Scientist: The binder covers a largely greasy face of its target, the IS66 family insertion sequence element accessory protein TnpB, from bacteria. That face is mostly strands, with loops rich in aromatic residues beside them. These are the two starting sequences.
Target: MFNFSSSLRIYLCVDPTDMRKAFNGLYAIAKHQLDLNPMDGSLFLFANRRRDRVKLLYWDGTGFWVLAMRLEKGTFWWPGRTEANHTKWS
Starting binder, 63 residues: QNPRVVEVDRQGRPIHAPSPGYARVVRHALRALAIVLALRDLLRGRFRLRDATVEFEPFPADQ

Computed backbone of the complex, before any changes:
């Protein structure tokens, strides 16, 4: 079984992402919008507005991988800018 | 620090924010990536013996 380093950093992009974006588009978000390094071995996660589709961007030392996933039912819990910390409606 | 991104640990817990956490999506992401990297290694021949036959296990009949 593949084991990730204990130093693996994992980032969730808060703003909704257009799921038509692939390698160059997601790289640009990580680099220019998130001000992070897409090639340092970190794992970047991006979701659409509905939170039922997610794409991963990962640099493996040689090339980029983009993985896409769609939930058949339900949505992923995802951070929002300010309202993710809101608990008013409980 | 950057409000456009949340850093999480391998269990999906935010480094700098409280619960409930993002365990489900992180678990799916790490599992999928682990499978892909293992497949990458297989395709590069890392798991094949140089002078042995390649043996495949049949997939389960119930897909």
């Amino acid at each position: 079984m593949f084991n990730f380093s204990s130093s693996l950093r994992i980032y969730l992009c808060v703003d909704p992402t257009d799921m038509r974006k692939a390698f160059n588009g997601l790289y640009a978000i990580a680099k220019h919008q998130l001000d992070l390094n897409p090639m340092d071995g970190s794992l970047f996660l991006f979701a659409n507005r509905r939170r039922d589709r997610v794409k991963l961007l990962y640099w493996d030392g040689t090339g980029f991988w983009v993985l896409a996933m769609r939930l058949e039912k339900g949505t992923f819990w995802w951070p929002g800018r300010t309202e993710a910390n809101h608990t008013k409606w409980s | 620090q950057n409000p456009r991104v949340v850093e999480v640990d391998r269990q999906g817990r935010p480094i700098h924010a409280p619960s409930p956490g993002y365990a489900r999506v992180v678990r799916h992401a790490l599992r999928a990536l682990a499978i892909v990297l293992a497949l990458r290694d297989l395709l590069r021949g890392r798991f094949r013996l140089r002078d042995a036959t390649v043996e495949f296990e049949p997939f389960p009949a119930d897909q």
How does the binder sit there, and how is a mutation judged?

Colleague: Both the structures and the verdicts on binding are computed; nothing here is measured. In the starting model, the binder's first strand pairs with target Ile10 and Leu12 through its backbone. Its helix lays small and greasy side chains over target Leu45, Leu56 and Trp65, and binder Arg40 forms a salt bridge with target Asp60. Each trial is compared with the best design so far, the baseline.

Scientist: Trial 1 is R4Y/E7D/L30M. Binder Arg4 pairs by backbone with target Val14 and rests on Gln33, Glu7 lies against Tyr11, and Leu30 sits on Phe4 and Ile10. What happens?

Colleague: Predicted binding is strongly reduced, so the baseline stays. The model doesn't settle on a reliable placement, so there are no new contacts to read, and the three mutations can't be told apart.

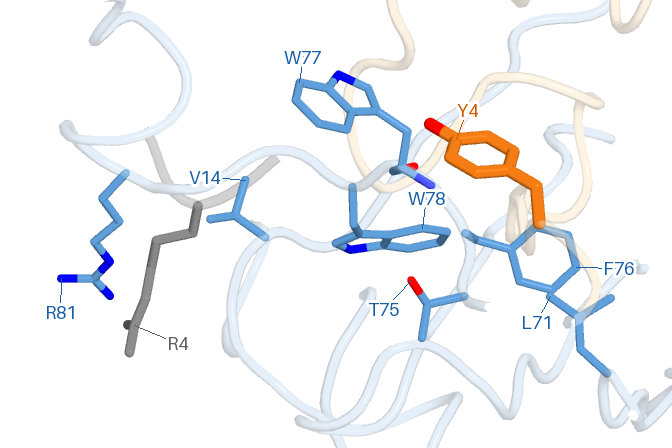
Close-up of R4Y, the old side chain gray, the new one orange and target residues including Val14, Trp77 and Arg81 blue, with the variant laid onto the earlier design's pose. Dashes in these pictures mark polar contacts in a single prediction; the text counts only contacts that most of the models share.

Scientist: Trial 2 is R10L/G21R/P58F. The side chain of binder Arg10 hydrogen-bonds to the backbone of target Phe4 and Ser5, Gly21 only grazes Trp77, and Pro58 has no lasting contact.

Colleague: The trio is predicted to bind more tightly, and it becomes the baseline. Leu10 now nestles against target Phe4, Ser6 and Leu8, Arg21 reaches Trp89, and Phe58 pairs by backbone with Ala68 and Arg70 while covering Met69. Probably the added greasy contact helps, but no single mutation can claim the gain.

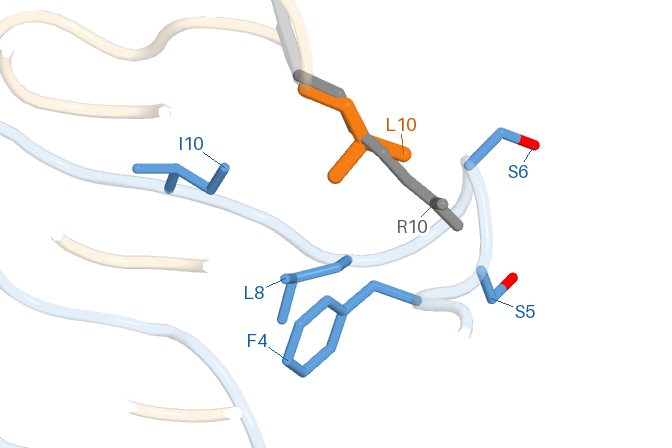
Close-up of R10L with target Phe4, Ser5, Ser6, Leu8 and Ile10.

Scientist: Trial 3 is V6F/I15F/A52L. Binder Val6 pairs by backbone with target Leu12 and touches Pro79 and Ala84. Ile15 meets nothing lasting, and Ala52 brushes Thr62, Gly63 and Phe64.

Colleague: This one is predicted to diminish binding by a large margin, and the baseline is kept. Again the model gives no trustworthy placement. All three side chains grow, so crowding is possible, but the contacts can't confirm it.

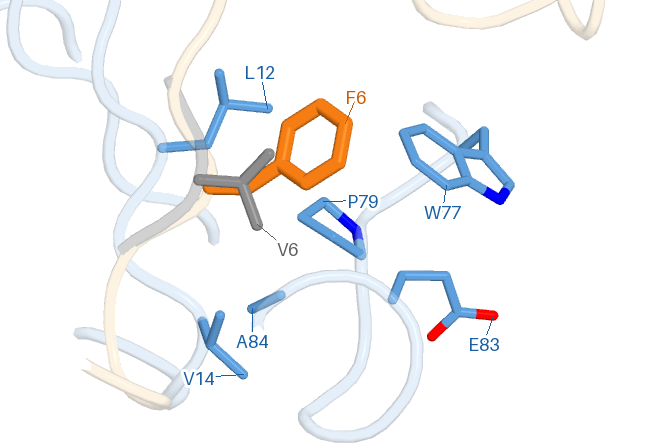
Close-up of V6F with target Leu12, Val14, Trp77, Pro79, Glu83 and Ala84.

Scientist: Trial 4 is V54Y alone. Binder Val54 pairs by backbone with target Phe64 and Val66 and leans on Trp65.

Colleague: V54Y is predicted to boost binding by a large margin, and it joins the baseline. Tyr54 now lies on target Met69. Nearby, binder Arg48 gains a salt bridge with Glu72, Asp51 switches its backbone pairing from Thr62 to Glu72, and Ala52 meets Leu71. The likely reason is that the larger aromatic ring suits a new placement of this strand, which also brings opposite charges together.

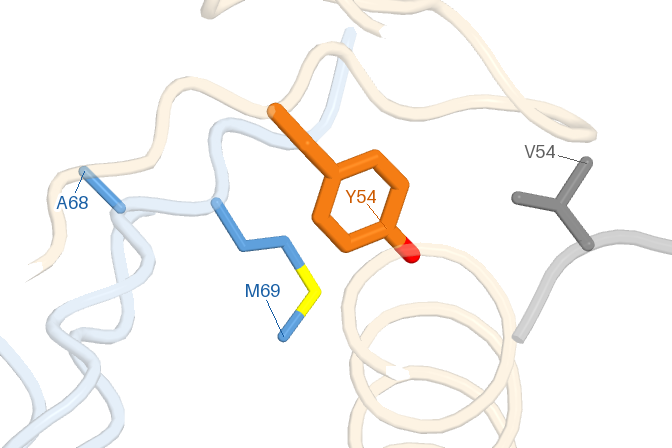
Close-up of V54Y with target Ala68 and Met69, the old binder laid onto the new pose.

Scientist: Trial 5 is Y22H/V25M/A52D. Binder Tyr22 touches target Leu12, Trp77, Trp78 and Pro79 and hydrogen-bonds to Glu83. Val25 sits on Val54, Phe76 and Trp78, and Ala52 on Leu71.

Colleague: Predicted binding is greatly reduced, and the baseline holds. His22 keeps only a faint touch on Trp77, Asp52 loses Leu71, and Met25 trades Trp78 for Met69. Smaller, more polar or charged side chains probably suit this greasy area poorly, though the three effects aren't separated.

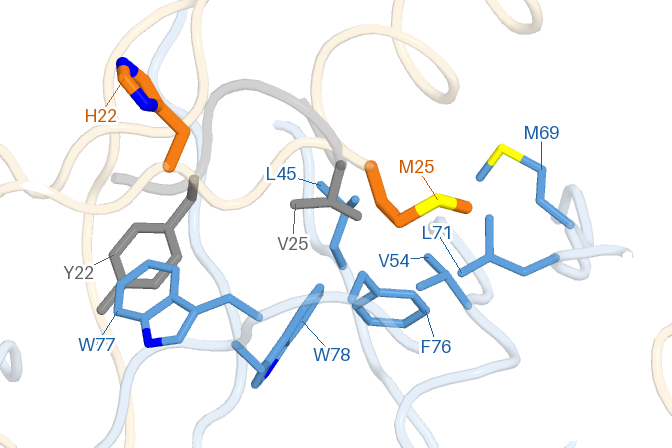
Close-up of V25M and Y22H with target residues including Val54, Met69, Phe76, Trp77 and Trp78.

Scientist: Trial 6 is L37Q alone. Binder Leu37 rests on target Phe2, Tyr58 and Trp65.

Colleague: Predicted binding is essentially unchanged, so the mutation isn't carried forward. Gln37 keeps Phe2 and Trp65 but gives up Tyr58. Glutamine is polar yet similar in size to leucine, which may be why it is tolerated.

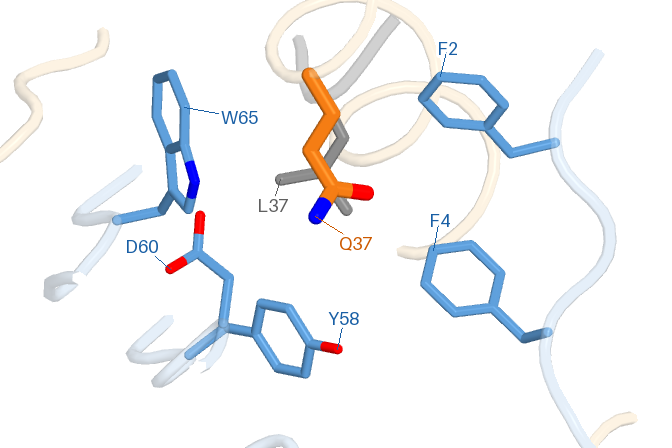
Close-up of L37Q with target Phe2, Phe4, Tyr58, Asp60 and Trp65.

Scientist: Trial 7 is R21K/A29V/E55V. Binder Arg21 grazes target Trp77, Ala29 fits against Leu45 and Leu56, and Glu55 pairs by backbone with Ala68.

Colleague: The set is predicted to bind far more weakly, and the baseline remains. Lys21 still only grazes Trp77, and Val29 gains Leu43 and Met69. At position 55, though, the backbone pairing disappears, leaving a light touch on Val66. That lost pairing is a plausible cause, but not an isolated one.

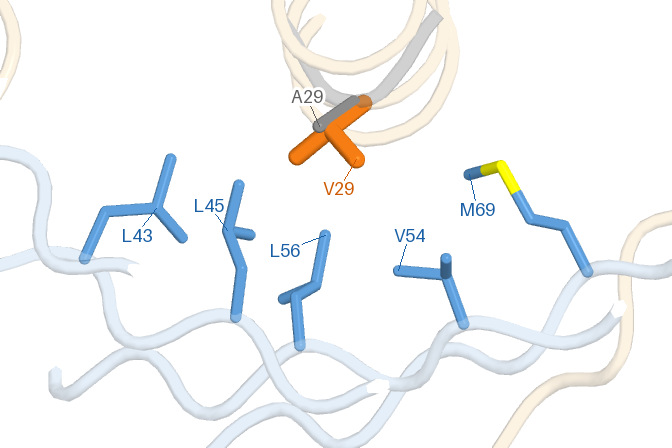
Close-up of A29V with target Leu43, Leu45, Val54, Leu56 and Met69.

Scientist: Trial 8 is Q1E/E55K/E57D. Binder Gln1 has no lasting contact, while Glu55 and Glu57 pair by backbone with target Ala68 and Val66.

Colleague: Again there is a large predicted loss, and the baseline doesn't move. Both backbone pairings survive, and Glu1 still meets nothing. The one contact lost, binder Leu33 on target Leu43, hardly accounts for so big a drop, so the cause stays open.

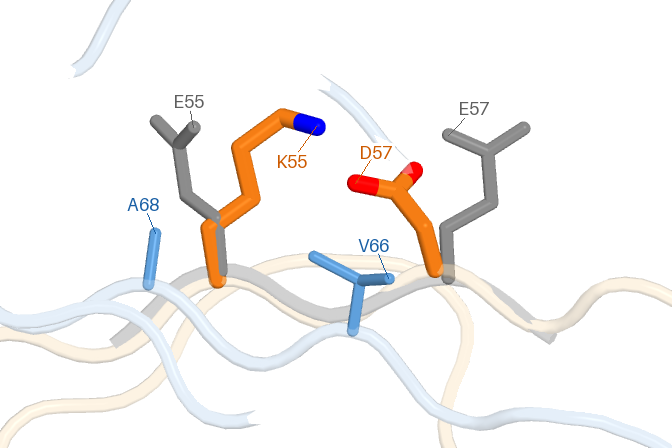
Close-up of E55K and E57D with target Val66 and Ala68.

Scientist: Trial 9 is V6Y/Y54I/F59V. Binder Val6 pairs with target Leu12 and touches Pro79, Tyr54 covers Met69, and Phe59 sits on Phe23 and Val66 while pairing by backbone with Phe64.

Colleague: Predicted binding is reduced, and the baseline stands. Tyr6 keeps its pairing and adds Glu83 and Ala84, and Ile54 adds Leu67, but Val59 loses Val66. Replacing two aromatic rings with smaller side chains may cost greasy contact, although the mutations can't be separated.

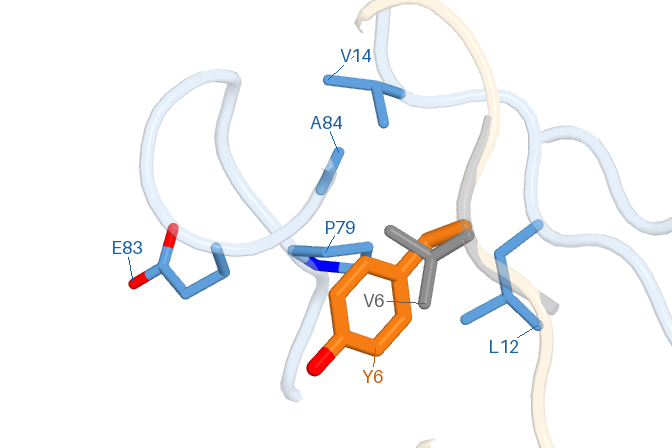
Close-up of V6Y with target Leu12, Val14, Pro79, Glu83 and Ala84.

Scientist: Trial 10 is R4I/V26A/R48E. Binder Arg4 pairs by backbone with target Val14, Val26 touches Ile10, and Arg48 has its salt bridge with Glu72.

Colleague: The combination is predicted to bind more weakly, so the baseline is retained. The whole binder shifts: Ile4 now pairs with Leu12, and binder Asn2 loses its hydrogen bond to the backbone of Leu34. Ala26 keeps Ile10. Glu48 puts a negative charge near negative Glu72, a likely contributor, though not a proven one.

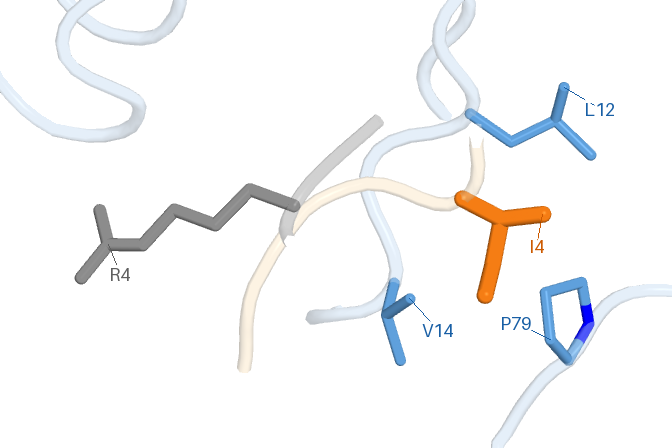
Close-up of R4I with target Leu12, Val14 and Pro79, the old binder laid onto the new pose.

Scientist: Trial 11 is V6F/R24W/E55M. Binder Val6 and Glu55 have the pairings already described, with target Leu12 and Ala68. Arg24 lies on Leu71 and Phe76, and its side chain hydrogen-bonds to the backbone of Thr75.

Colleague: Predicted binding falls a long way, and the baseline is unchanged. Phe6 keeps its pairing and gains Glu83 and Ala84. Trp24 still covers Leu71 and Phe76 but loses the hydrogen bond, and Met55 has no lasting contact. Those two losses may outweigh the extra bulk at position 6.

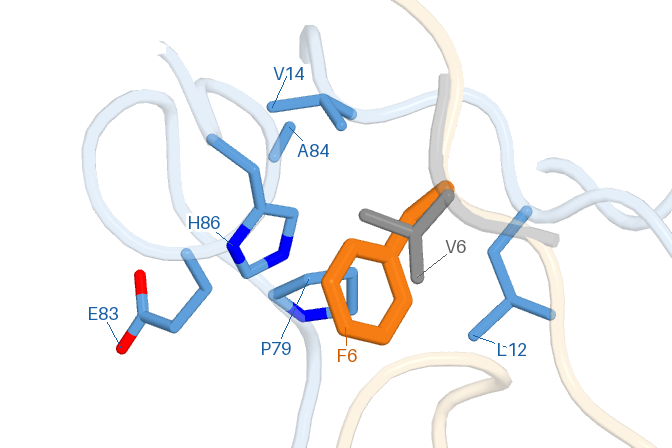
Close-up of V6F with target residues including Leu12, Pro79, Glu83, Ala84 and His86.

Scientist: Trial 12 is E7D/Y22W/A34V. Binder Glu7 lies against target Tyr11, Tyr22 has its aromatic contacts and the hydrogen bond to Glu83, and Ala34 touches Phe4.

Colleague: It is predicted to diminish binding severely, and the baseline stays put. Asp7 even gains a salt bridge with Arg9, and Val34 keeps Phe4. Trp22 remains against Leu12, Trp77 and Pro79, but it loses Trp78 and the hydrogen bond to Glu83. Losing that polar partner may matter, but the trial doesn't isolate it.

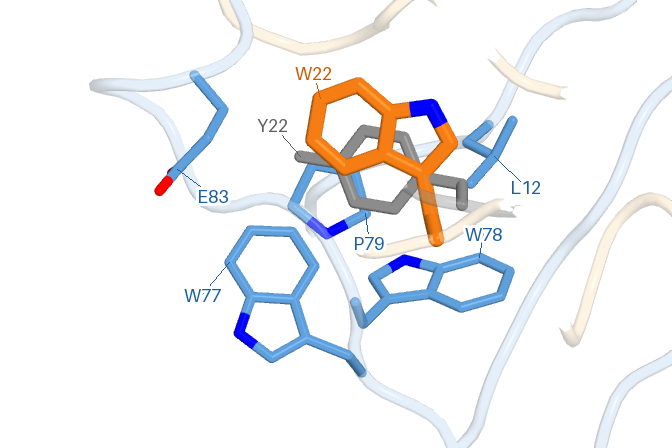
Close-up of Y22W with target Leu12, Trp77, Trp78, Pro79 and Glu83.

Scientist: Trial 13 is V6P/E7I/H16Y. Binder Val6 pairs with target Leu12, Glu7 touches Tyr11, and His16 has no lasting contact.

Colleague: Predicted binding is far weaker, and the baseline is kept. The binder shifts, and none of the three new residues holds a lasting contact. The pairing of binder Arg4 with target Val14 goes too. Proline generally disrupts strand pairing, so V6P is a reasonable suspect among the three.

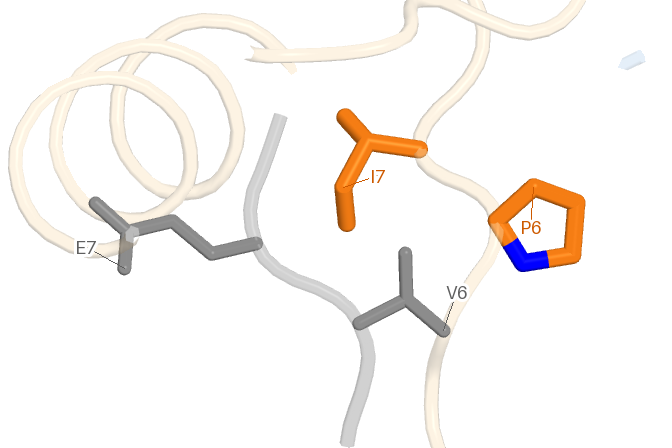
Close-up of V6P and E7I, the old binder laid onto the new pose, with no target residue near enough to draw.

Scientist: Trial 14 is H16P/R21E/A52L. Binder His16 has no lasting contact, Arg21 grazes target Trp77, and Ala52 rests on Leu71.

Colleague: The prediction is a large loss, so nothing is carried forward. Leu52 keeps Leu71 and adds Phe76, while positions 16 and 21 look much as before. Elsewhere, binder Ala29 loses Leu56 and Leu33 loses Leu43. The contacts don't show which mutation is responsible.

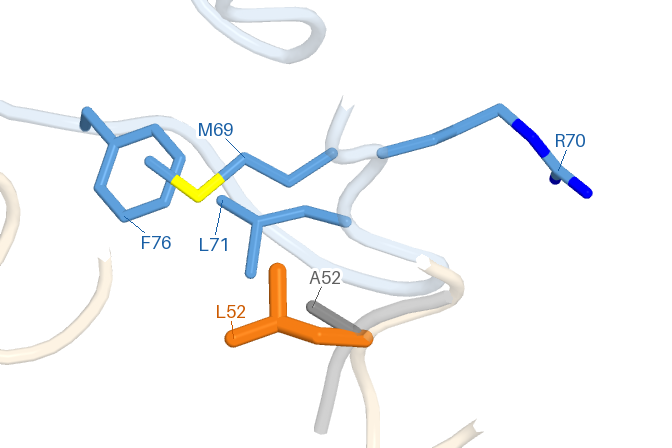
Close-up of A52L with target Met69, Arg70, Leu71 and Phe76.

Scientist: Trial 15 is H16V alone, at that same position without target contact.

Colleague: Even alone, it is predicted to weaken binding greatly, and the baseline remains. Val16 meets nothing on the target either. Binder Val26 loses Ile10 and Leu37 loses Tyr58, small changes that don't explain the size of the drop. His16 may matter within the binder itself, but the contacts can't show that.

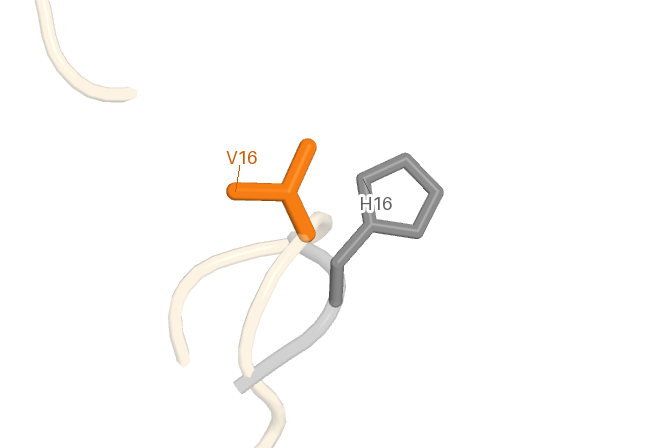
Close-up of H16V, with no target residue near enough to draw.

Scientist: Trial 16 is V8Y/H28W/L30Y. Binder Val8 pairs by backbone with target Ile10 and touches Ile10 and Leu12, His28 sits on Met69 and Phe76, and Leu30 on Phe4 and Ile10.

Colleague: Predicted binding is reduced, and the baseline is not replaced. Tyr8 keeps the pairing and gains Pro79, and Trp28 gains Leu71, but Tyr30 loses Ile10. Binder Tyr22 also lets go of Leu12 and Trp77. The larger rings may crowd a surface that is already well filled, though which one matters is unknown.

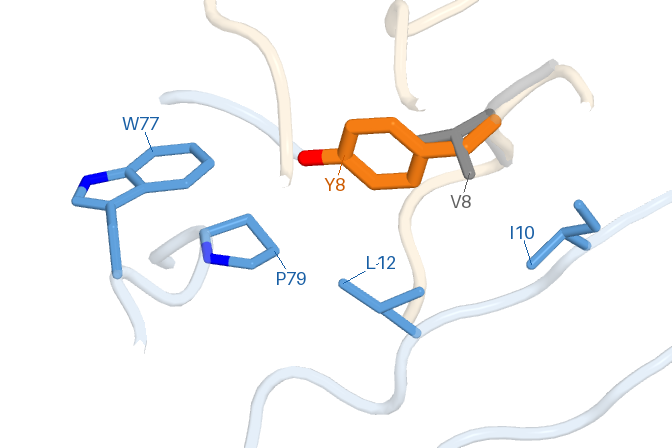
Close-up of V8Y with target Ile10, Leu12, Trp77 and Pro79.

Scientist: Which design ends up best?

Colleague: The one from trial 4, which carries R10L/G21R/P58F and V54Y. It is predicted to bind far more tightly than the start.
Final binder: QNPRVVEVDLQGRPIHAPSPRYARVVRHALRALAIVLALRDLLRGRFRLRDATYEFEFFPADQ

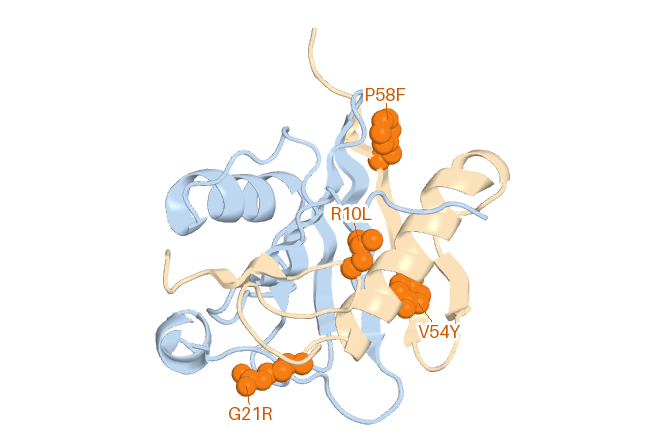
The whole final complex, target pale blue and binder pale orange, with the side chains that differ from the start as orange spheres.

Scientist: So what does this target want from a binder?

Colleague: The predictions favor greasy side chains of fitting size, with a few well-placed polar ones. On the first strand, Val6 and Val8 pair with target Leu12 and Ile10. Phe, Tyr and Pro at position 6 all came with losses, always in company, so keeping valine is the cautious choice.

On the helix, small or greasy residues such as Val25, Ala29, Leu30 and Leu33 cover the target's strands. Position 37 is more forgiving, since glutamine does as well there. Arg24 and Arg40 add polar contacts with the backbone of Thr75 and with Asp60.

Tyr22 combines aromatic contact with a hydrogen bond to Glu83, and both His and Trp there came with losses. On the last strand, tyrosine at position 54 has the clearest support, because it was tested alone against valine. Phe56, Phe58 and Phe59 add aromatic cover around target Trp65, and Arg48 suits the negative charge of Glu72.

As for what to avoid, the firmest warning is against changing His16, even though it doesn't touch the target: valine alone is costly, and Tyr and Pro also came with losses. More tentatively, the predictions speak against replacing Glu55, putting an acid at position 52 or 48, or adding bulk just because it brings new contacts. Several trials gain contacts and still lose predicted binding.